# Mutations in a nanobody against a Mesorhizobium MarR family regulator

The target, a MarR family transcriptional regulator from an unclassified Mesorhizobium, or possibly one domain of it: MVMPKTTLEMLERHVLLGERHIERQREIVADFRHRGYRTDLAEELLDLFEQMQLLHVAHRDRLLNSTQG

The starting nanobody: QVQLQESGGGLVQPGSSLRLSCAASGFTFSSYSMHWVRQAPGKGPEWVSSISGDGGETNYATSVKGRFSISRDNPSKTLYLQMNSLRPEDSAVYYCAAMYINPDGDPPDYSYYRGQGTQVTVSS

Predicted complex (target, then binder):
């Protein structure tokens, strides 16, 4: 069975979206901090985005290694 | 008022299975991605699994992939986590979380809700 292109494209899309989410959430945390707002929930969400991003990168890398291999 | 209520935790032996449930209300359930997040004593929150609003995309942390299965039933507004082959390191409070990310907002906005959690203890 041929590996579908959409699987790699989906994983790459997840990595790109994850980068966007992290960048924007870092901006939100910085804005809250500058304005003196509580940052605890915003920082928790950033931490969760970073954890999910590690997964997205690892999935893409495993697929790339298996298809190169 | 947004409510997320987890259930199904307990004390089990290694190798056991548990199924967690999360009943949701107070928001448009099908518009939110749903997540399981766990926290062991003395550690920060650890993301476990996610499922898209329509249920079409699922993701798992490396430590649980192949053992855990996330699902949702949008008509009943319920999220599930099937946990198989449980290990002592899976012991934690498991939280149901809902996330909505509107990427088109200016600035982009987020909604994030988390329940009170259900305790899972895996011990011999």
């Amino acid at each position: 069975m041929v590996m579908p292109k959409t699987t790699l494209e989906m994983l790459e899309r997840h990595v790109l979206l994850g980068e966007r989410h992290i960048e924007r959430q870092r901006e939100i945390v910085a804005d809250f901090r500058h304005r003196g707002y509580r940052t605890d929930l915003a920082e928790e969400l950033l931490d969760l985005f970073e954890q999910m991003q590690l997964l997205h990168v690892a999935h893409r890398d495993r697929l790339l290694n298996s298809t190169q291999g | 008022q947004v409510q997320l209520q987890e259930s199904g935790g307990g004390l089990v032996q290694p190798g056991s299975s548990l199924r967690l449930s999360c009943a949701a209300s107070g928001f448009t359930f099908s518009s939110y991605s749903m997540h399981w997040v766990r926290q062991a004593p003395g550690k920060g929150p650890e993301w476990v699994s996610s499922i898209s609003g329509d249920g079409g995309e699922t993701n798992y942390a490396t430590s649980v992939k192949g053992r855990f299965s996330i699902s949702r039933d949008n008509p009943s507004k319920t999220l599930y986590l099937q946990m198989n082959s449980l290990r002592p390191e899976d012991s934690a409070v498991y939280y149901c979380a809902a996330m909505y990310i509107n990427p088109d907002g200016d600035p982009p906005d987020y909604s994030y809700y988390r329940g009170q959690g259900t305790q899972v203890t895996v011990s011999s």

Residues are numbered sequentially along each chain, without an antibody numbering scheme. Every structure and binding outcome here came from computation, not experiment.

## The site

The nanobody sat against a helical surface. A hydrophobic patch on the target (Leu45, Leu48, Phe49, Met52, Leu55) met the binder's His35, Val37, Trp47 and CDR3 loop. Around it lay the target's polar Glu44, Gln51, His21 and Arg24. Each trial mutated the binder and was compared with the reference, the best design up to that point.

## Trial 1: p.Asn59Phe + p.Tyr112Trp

With p.Asn59Phe + p.Tyr112Trp, computed binding went down. Asn59 in CDR2 had only grazed target Leu55, while Tyr112 in CDR3 had hydrogen-bonded to target Glu44 and packed against Glu44, Leu45 and Leu48. The variant could not be placed reliably, and neither mutation could be blamed alone.

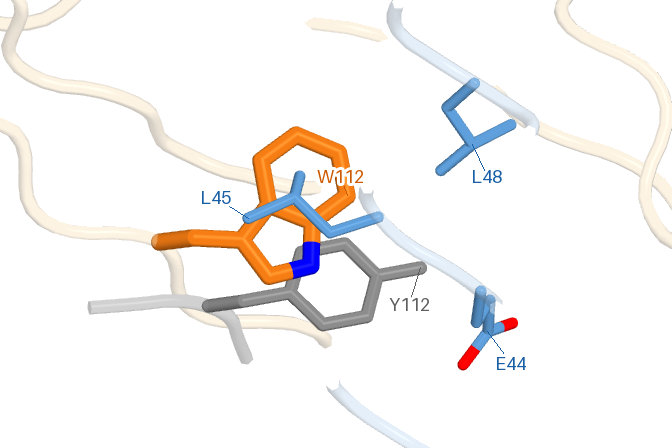
The p.Tyr112Trp site, with the old side chain gray, the new one orange, and target Glu44, Leu45 and Leu48 blue. Here and below, any dashes link polar atoms that lie close in one sampled model; some don't hold up in repeat predictions, and the text doesn't count them.

## Trial 2: p.Ile101Trp + p.Pro108Ala

The CDR3 pair p.Ile101Trp + p.Pro108Ala was predicted to be tolerated, but was not kept. Ile101 had rested against target His21 and Phe49, and Pro108 against target Arg24. The new pose was uncertain, leaving open whether each mutation was harmless or one offset the other.

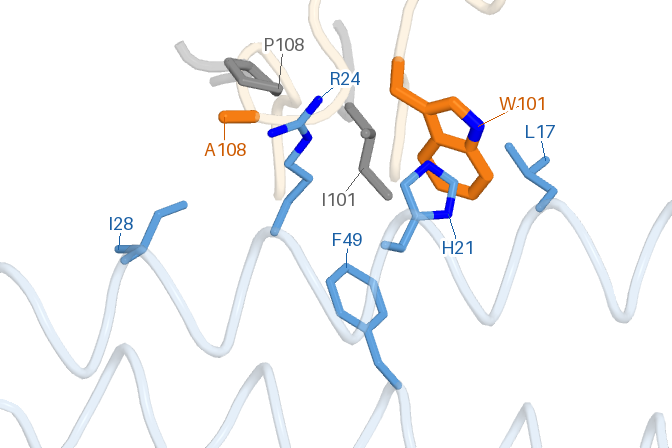
The p.Ile101Trp + p.Pro108Ala sites near target His21, Arg24 and Phe49.

## Trial 3: p.Ile101Tyr

On its own, p.Ile101Tyr was predicted to weaken binding. It replaced a branched aliphatic side chain beside target His21 and Phe49 with a hydroxyl-bearing ring. No dependable pose emerged to explain the loss.

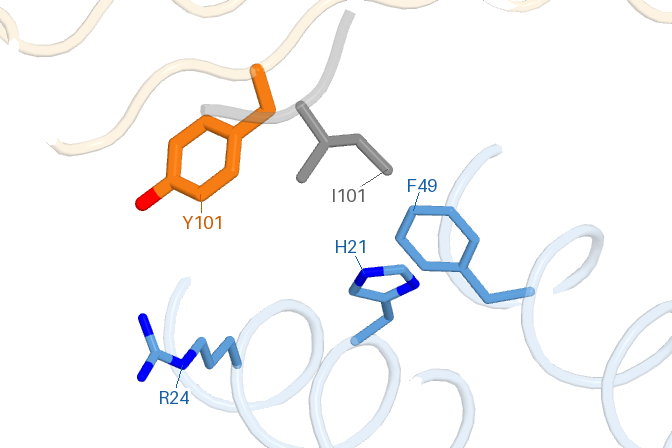
The p.Ile101Tyr variant overlaid on the earlier pose, with target His21, Arg24 and Phe49.

## Trial 4: p.Pro103Asp

Computed binding went up with p.Pro103Asp, which became the reference. In CDR3, Pro103 had brushed target Arg24; Asp103 instead brushed target Arg20, and binder Tyr110 gained packing against Arg24. A carboxylate plausibly suited this basic edge, although removing proline may also have let the loop settle differently.

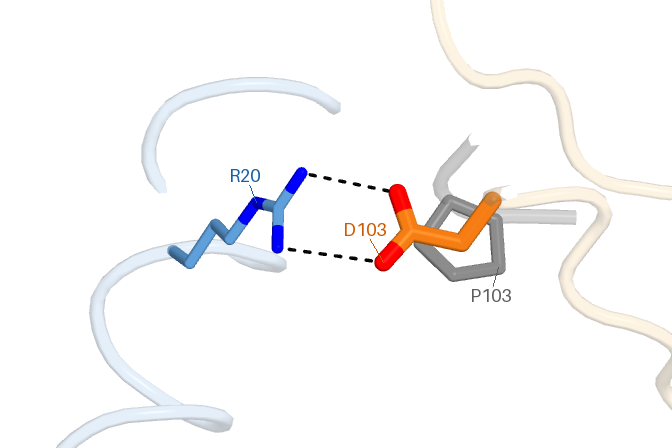
The p.Pro103Asp site beside target Arg20.

## Trial 5: p.Pro108Glu

The mutation p.Pro108Glu was predicted to be damaging. Pro108 had made a backbone hydrogen bond with target Arg24. Glutamate offered a complementary charge but may have loosened the loop, a tentative reading because the variant's pose was unresolved.

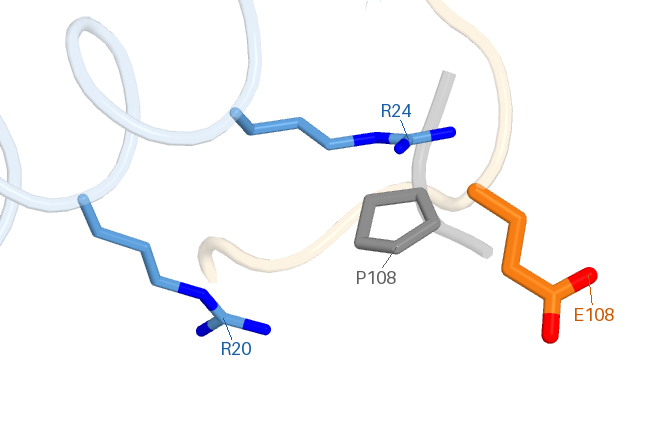
The p.Pro108Glu variant laid onto the earlier pose, with target Arg20 and Arg24.

## Trial 6: p.Ile101Tyr

Repeated with Asp103 present, p.Ile101Tyr again lowered computed binding. Tyr101 kept the contact with target His21 and reached Arg24, but binder Tyr110 lost its packing against that arginine, and Tyr112 lost target Leu48. The ring apparently gained its contact at its neighbours' expense.

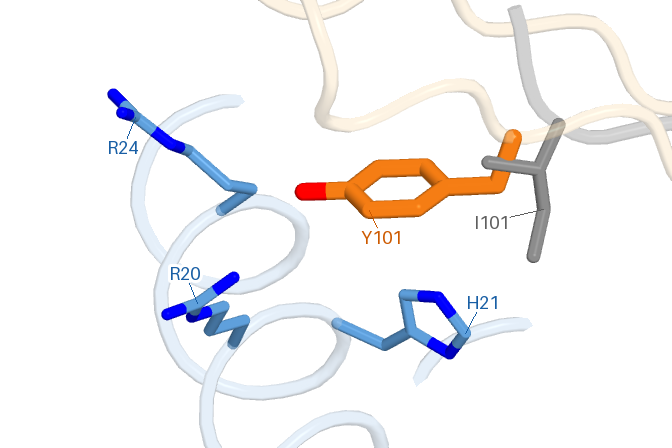
The p.Ile101Tyr site with target Arg20, His21 and Arg24.

## Trial 7: p.Pro107Arg

The CDR3 mutation p.Pro107Arg was predicted to strengthen binding and was carried forward. Like the proline, Arg107 packed against target Arg24, but it also brought two positive charges together. These contacts did not explain the gain.

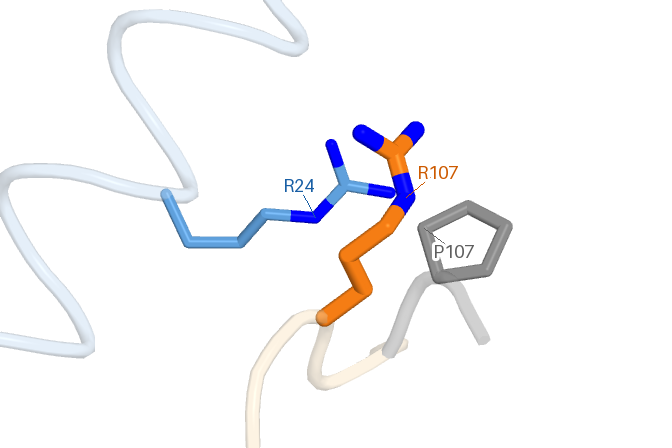
The p.Pro107Arg site beside target Arg24.

## Trial 8: p.Pro108Lys

Computed binding went down sharply with p.Pro108Lys. Pro108 had supplied both packing and a backbone hydrogen bond to target Arg24. The variant had no trustworthy pose, but since glutamate had also fared poorly, charge repulsion alone seemed an insufficient explanation.

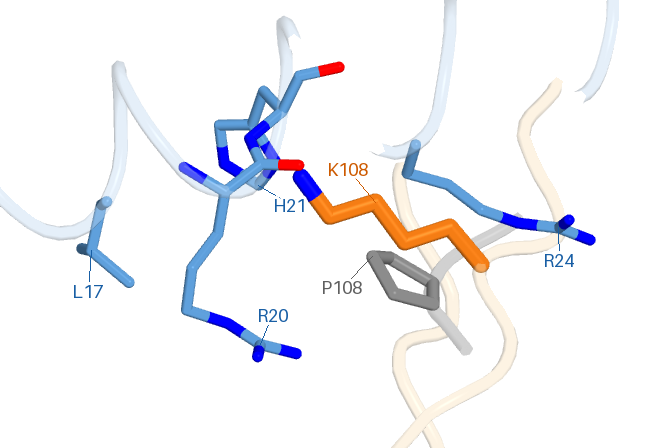
The p.Pro108Lys variant overlaid on the earlier pose, with target Leu17, Arg20, His21 and Arg24.

## Trial 9: p.Arg107Glu

The charge reversal p.Arg107Glu left computed binding about level, so Arg107 stayed. Glu107 packed against target Arg24 and formed a salt bridge with it, but lay near the target's acidic Glu27. Binder Asp103 gained a salt bridge to target Arg20, while binder Gly105 lost its backbone hydrogen bond to that residue. Gains and losses may have cancelled.

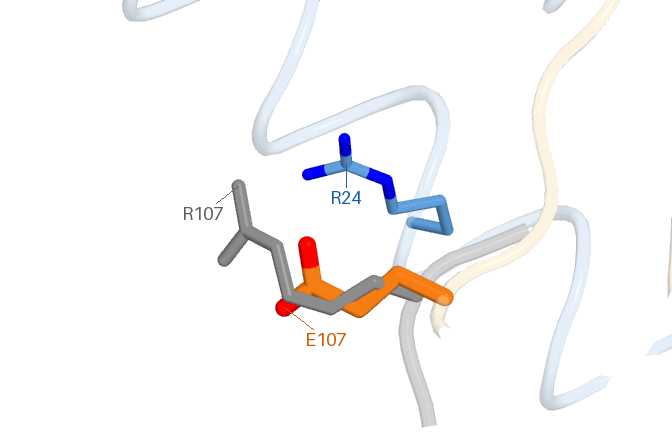
The p.Arg107Glu site beside target Arg24.

## Trial 10: p.Met99Tyr + p.Asp106Ile

Together, p.Met99Tyr + p.Asp106Ile were predicted to be severely damaging. In CDR3, Met99 had packed against target Leu45 and Phe49, whereas Asp106 had scarcely reached target Arg20. Tyrosine may have crowded the hydrophobic patch, but the pose was uncertain and the two effects could not be separated.

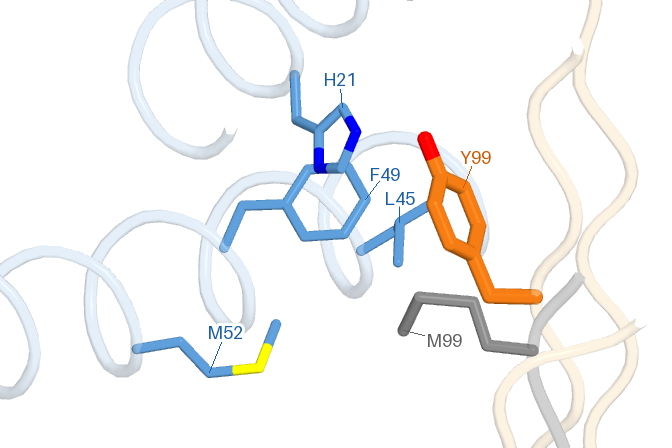
The p.Met99Tyr site with target His21, Leu45, Phe49 and Met52.

## Trial 11: p.Tyr100Leu + p.Ile101Leu

A large fall in computed binding followed p.Tyr100Leu + p.Ile101Leu. Binder position 100 made no persistent target contact before or after, and Leu101 still touched target His21. Elsewhere, Tyr112 gained target Leu41, but Gly105 lost its backbone hydrogen bond to target Arg20, and Tyr110 its packing against target Arg24. The pair may have altered the shape of CDR3.

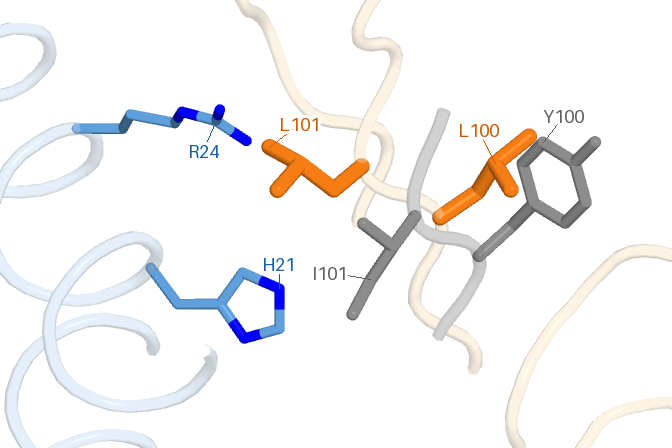
The p.Tyr100Leu + p.Ile101Leu sites with target His21 and Arg24.

## Trial 12: p.Pro108Asp

The mutation p.Pro108Asp was predicted to weaken binding greatly. Asp108 formed a salt bridge with target Arg20 and kept the backbone hydrogen bond to Arg24, but lacked proline's packing there. Ile101 gained target Phe49 as Met99 lost it, Arg107 no longer lay charge to charge with target Arg24, and Tyr110 lost a hydrogen bond to target His21. Better charge pairing apparently could not replace proline's shape.

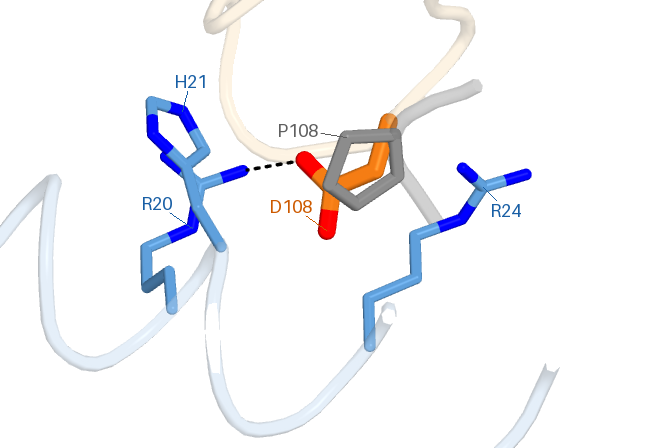
The p.Pro108Asp site with target Arg20, His21 and Arg24.

## Trial 13: p.Tyr112Lys

With p.Tyr112Lys, computed binding dropped steeply. Tyr112 had combined a hydrogen bond to target Glu44 with packing against Glu44, Leu45 and Leu48. Lysine could in principle pair with the glutamate, but probably could not reproduce the ring's fit. No reliable pose was available to check this.

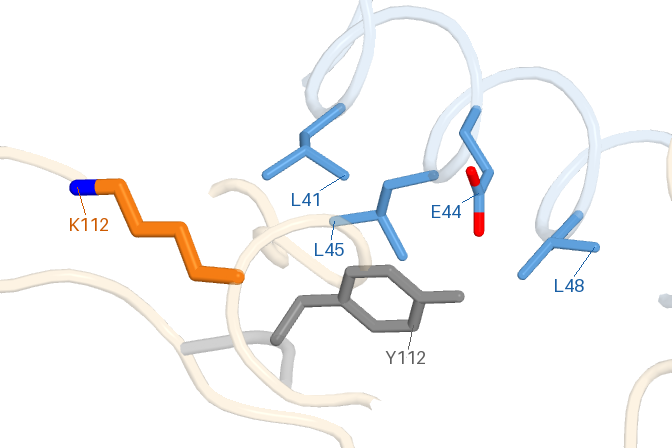
The p.Tyr112Lys variant laid onto the earlier pose, with target Leu41, Glu44, Leu45 and Leu48.

## Trial 14: p.Met99Ile + p.Asp106Thr

The pair p.Met99Ile + p.Asp106Thr was predicted to be strongly advantageous and became the reference. Ile99 retained packing against target Leu45 and Phe49, Thr106 still only skimmed target Arg20, and binder Asp103 gained a salt bridge to that arginine. The stiffer isoleucine may have fitted the patch better, and removing a nearby negative charge may have helped Asp103. Neither mutation was tested alone, so the credit belonged to the pair.

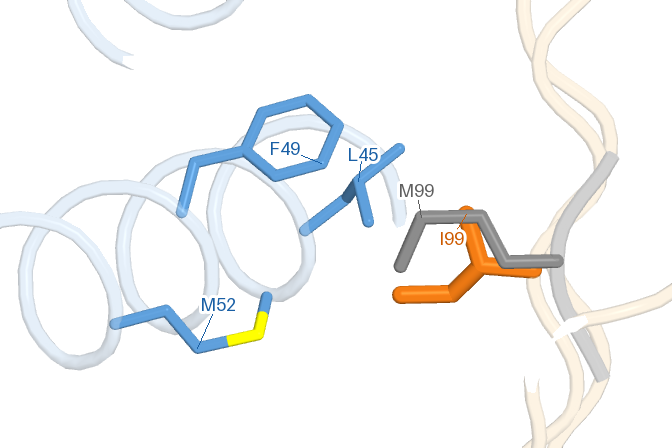
The p.Met99Ile site with target Leu45, Phe49 and Met52.

## Trial 15: p.Thr106Ser

Computed binding was essentially unchanged by p.Thr106Ser, and Thr106 remained. Ser106 made a backbone hydrogen bond to target Arg20, which threonine had only brushed. Threonine's extra methyl group seemed dispensable at this edge of the interface.

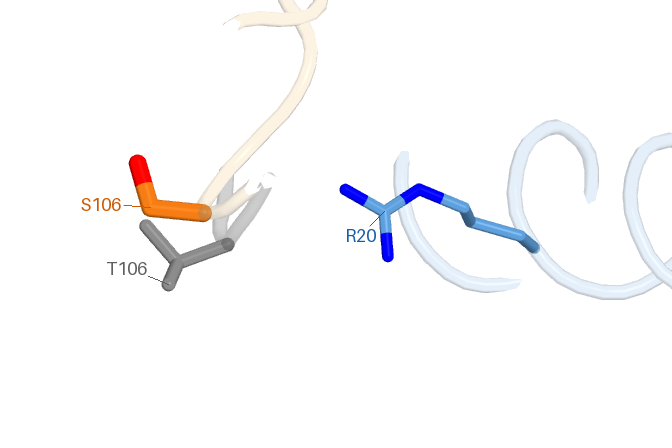
The p.Thr106Ser site beside target Arg20.

## Trial 16: p.Ile101Gln

Introducing p.Ile101Gln sent computed binding far down. Ile101 had packed against target His21, whereas Gln101 held no lasting contact. Binder Asn59 lost target Leu55, Asp103 lost its salt bridge to target Arg20, and Arg107's charge no longer lay near target Arg24. Losing a nonpolar contact may have unsettled the wider interface.

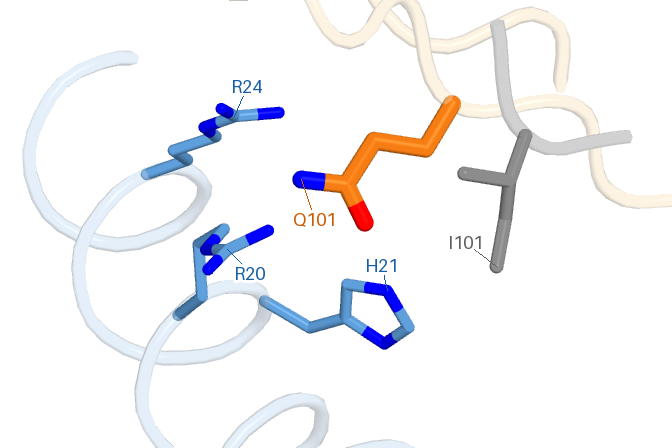
The p.Ile101Gln site with target Arg20, His21 and Arg24.

## Trial 17: p.Ile99Gln

The mutation p.Ile99Gln was predicted to be highly damaging. Gln99 kept target Leu45 but lost Phe49. Binder His35 shifted from target Met52 to Leu48, which binder Trp47 gained and Val37 lost, and binder Pro45 lost its backbone hydrogen bond to target Gln51. A polar amide probably suited the hydrophobic patch poorly, disturbing the nearby framework contacts.

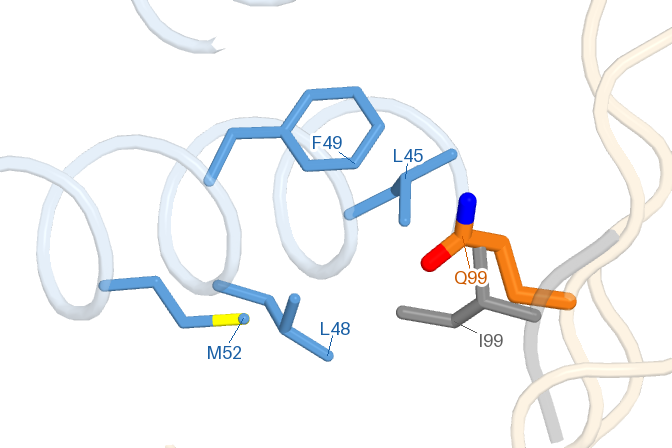
The p.Ile99Gln site with target Leu45, Leu48, Phe49 and Met52.

## The final design

The best design of the series, from trial 14, carried p.Met99Ile + p.Pro103Asp + p.Asp106Thr + p.Pro107Arg. Its computed binding was far stronger than that of the start, and its interface was modelled with confidence.

Its sequence: QVQLQESGGGLVQPGSSLRLSCAASGFTFSSYSMHWVRQAPGKGPEWVSSISGDGGETNYATSVKGRFSISRDNPSKTLYLQMNSLRPEDSAVYYCAAIYINDDGTRPDYSYYRGQGTQVTVSS

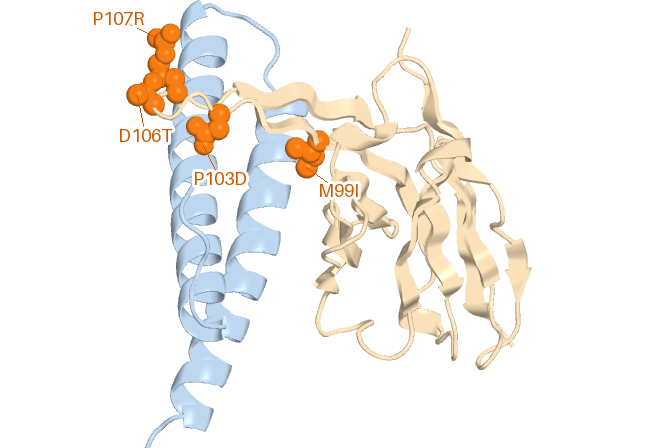
The whole final complex, with the target pale blue, the binder pale orange, and side chains that differ from the start as orange spheres.

## What this target wants from a binder

The predictions favored nonpolar packing at the centre, with binder Ile99 against target Leu45 and Phe49, and Ile101 against target His21. Two binder tyrosines combined packing with hydrogen bonds, Tyr110 to target His21 and Tyr112 to target Glu44. Binder His35, Val37 and Trp47 covered target Leu48, Met52 and Leu55, and binder Arg114 paired with Glu44, although these four positions, like Tyr110, were never varied.

Along target Arg20 and Arg24, the predictions favored aspartate at binder position 103 and proline at 108. Position 106 accepted threonine or serine, and 107 accepted arginine or glutamate.

They argued against glutamine at 99 or 101, tyrosine at 101, lysine at 112, and either charge at 108. A new salt bridge was no guarantee of stronger computed binding, so each mutation was best judged alongside the packing and hydrogen bonds that its neighbours kept or lost.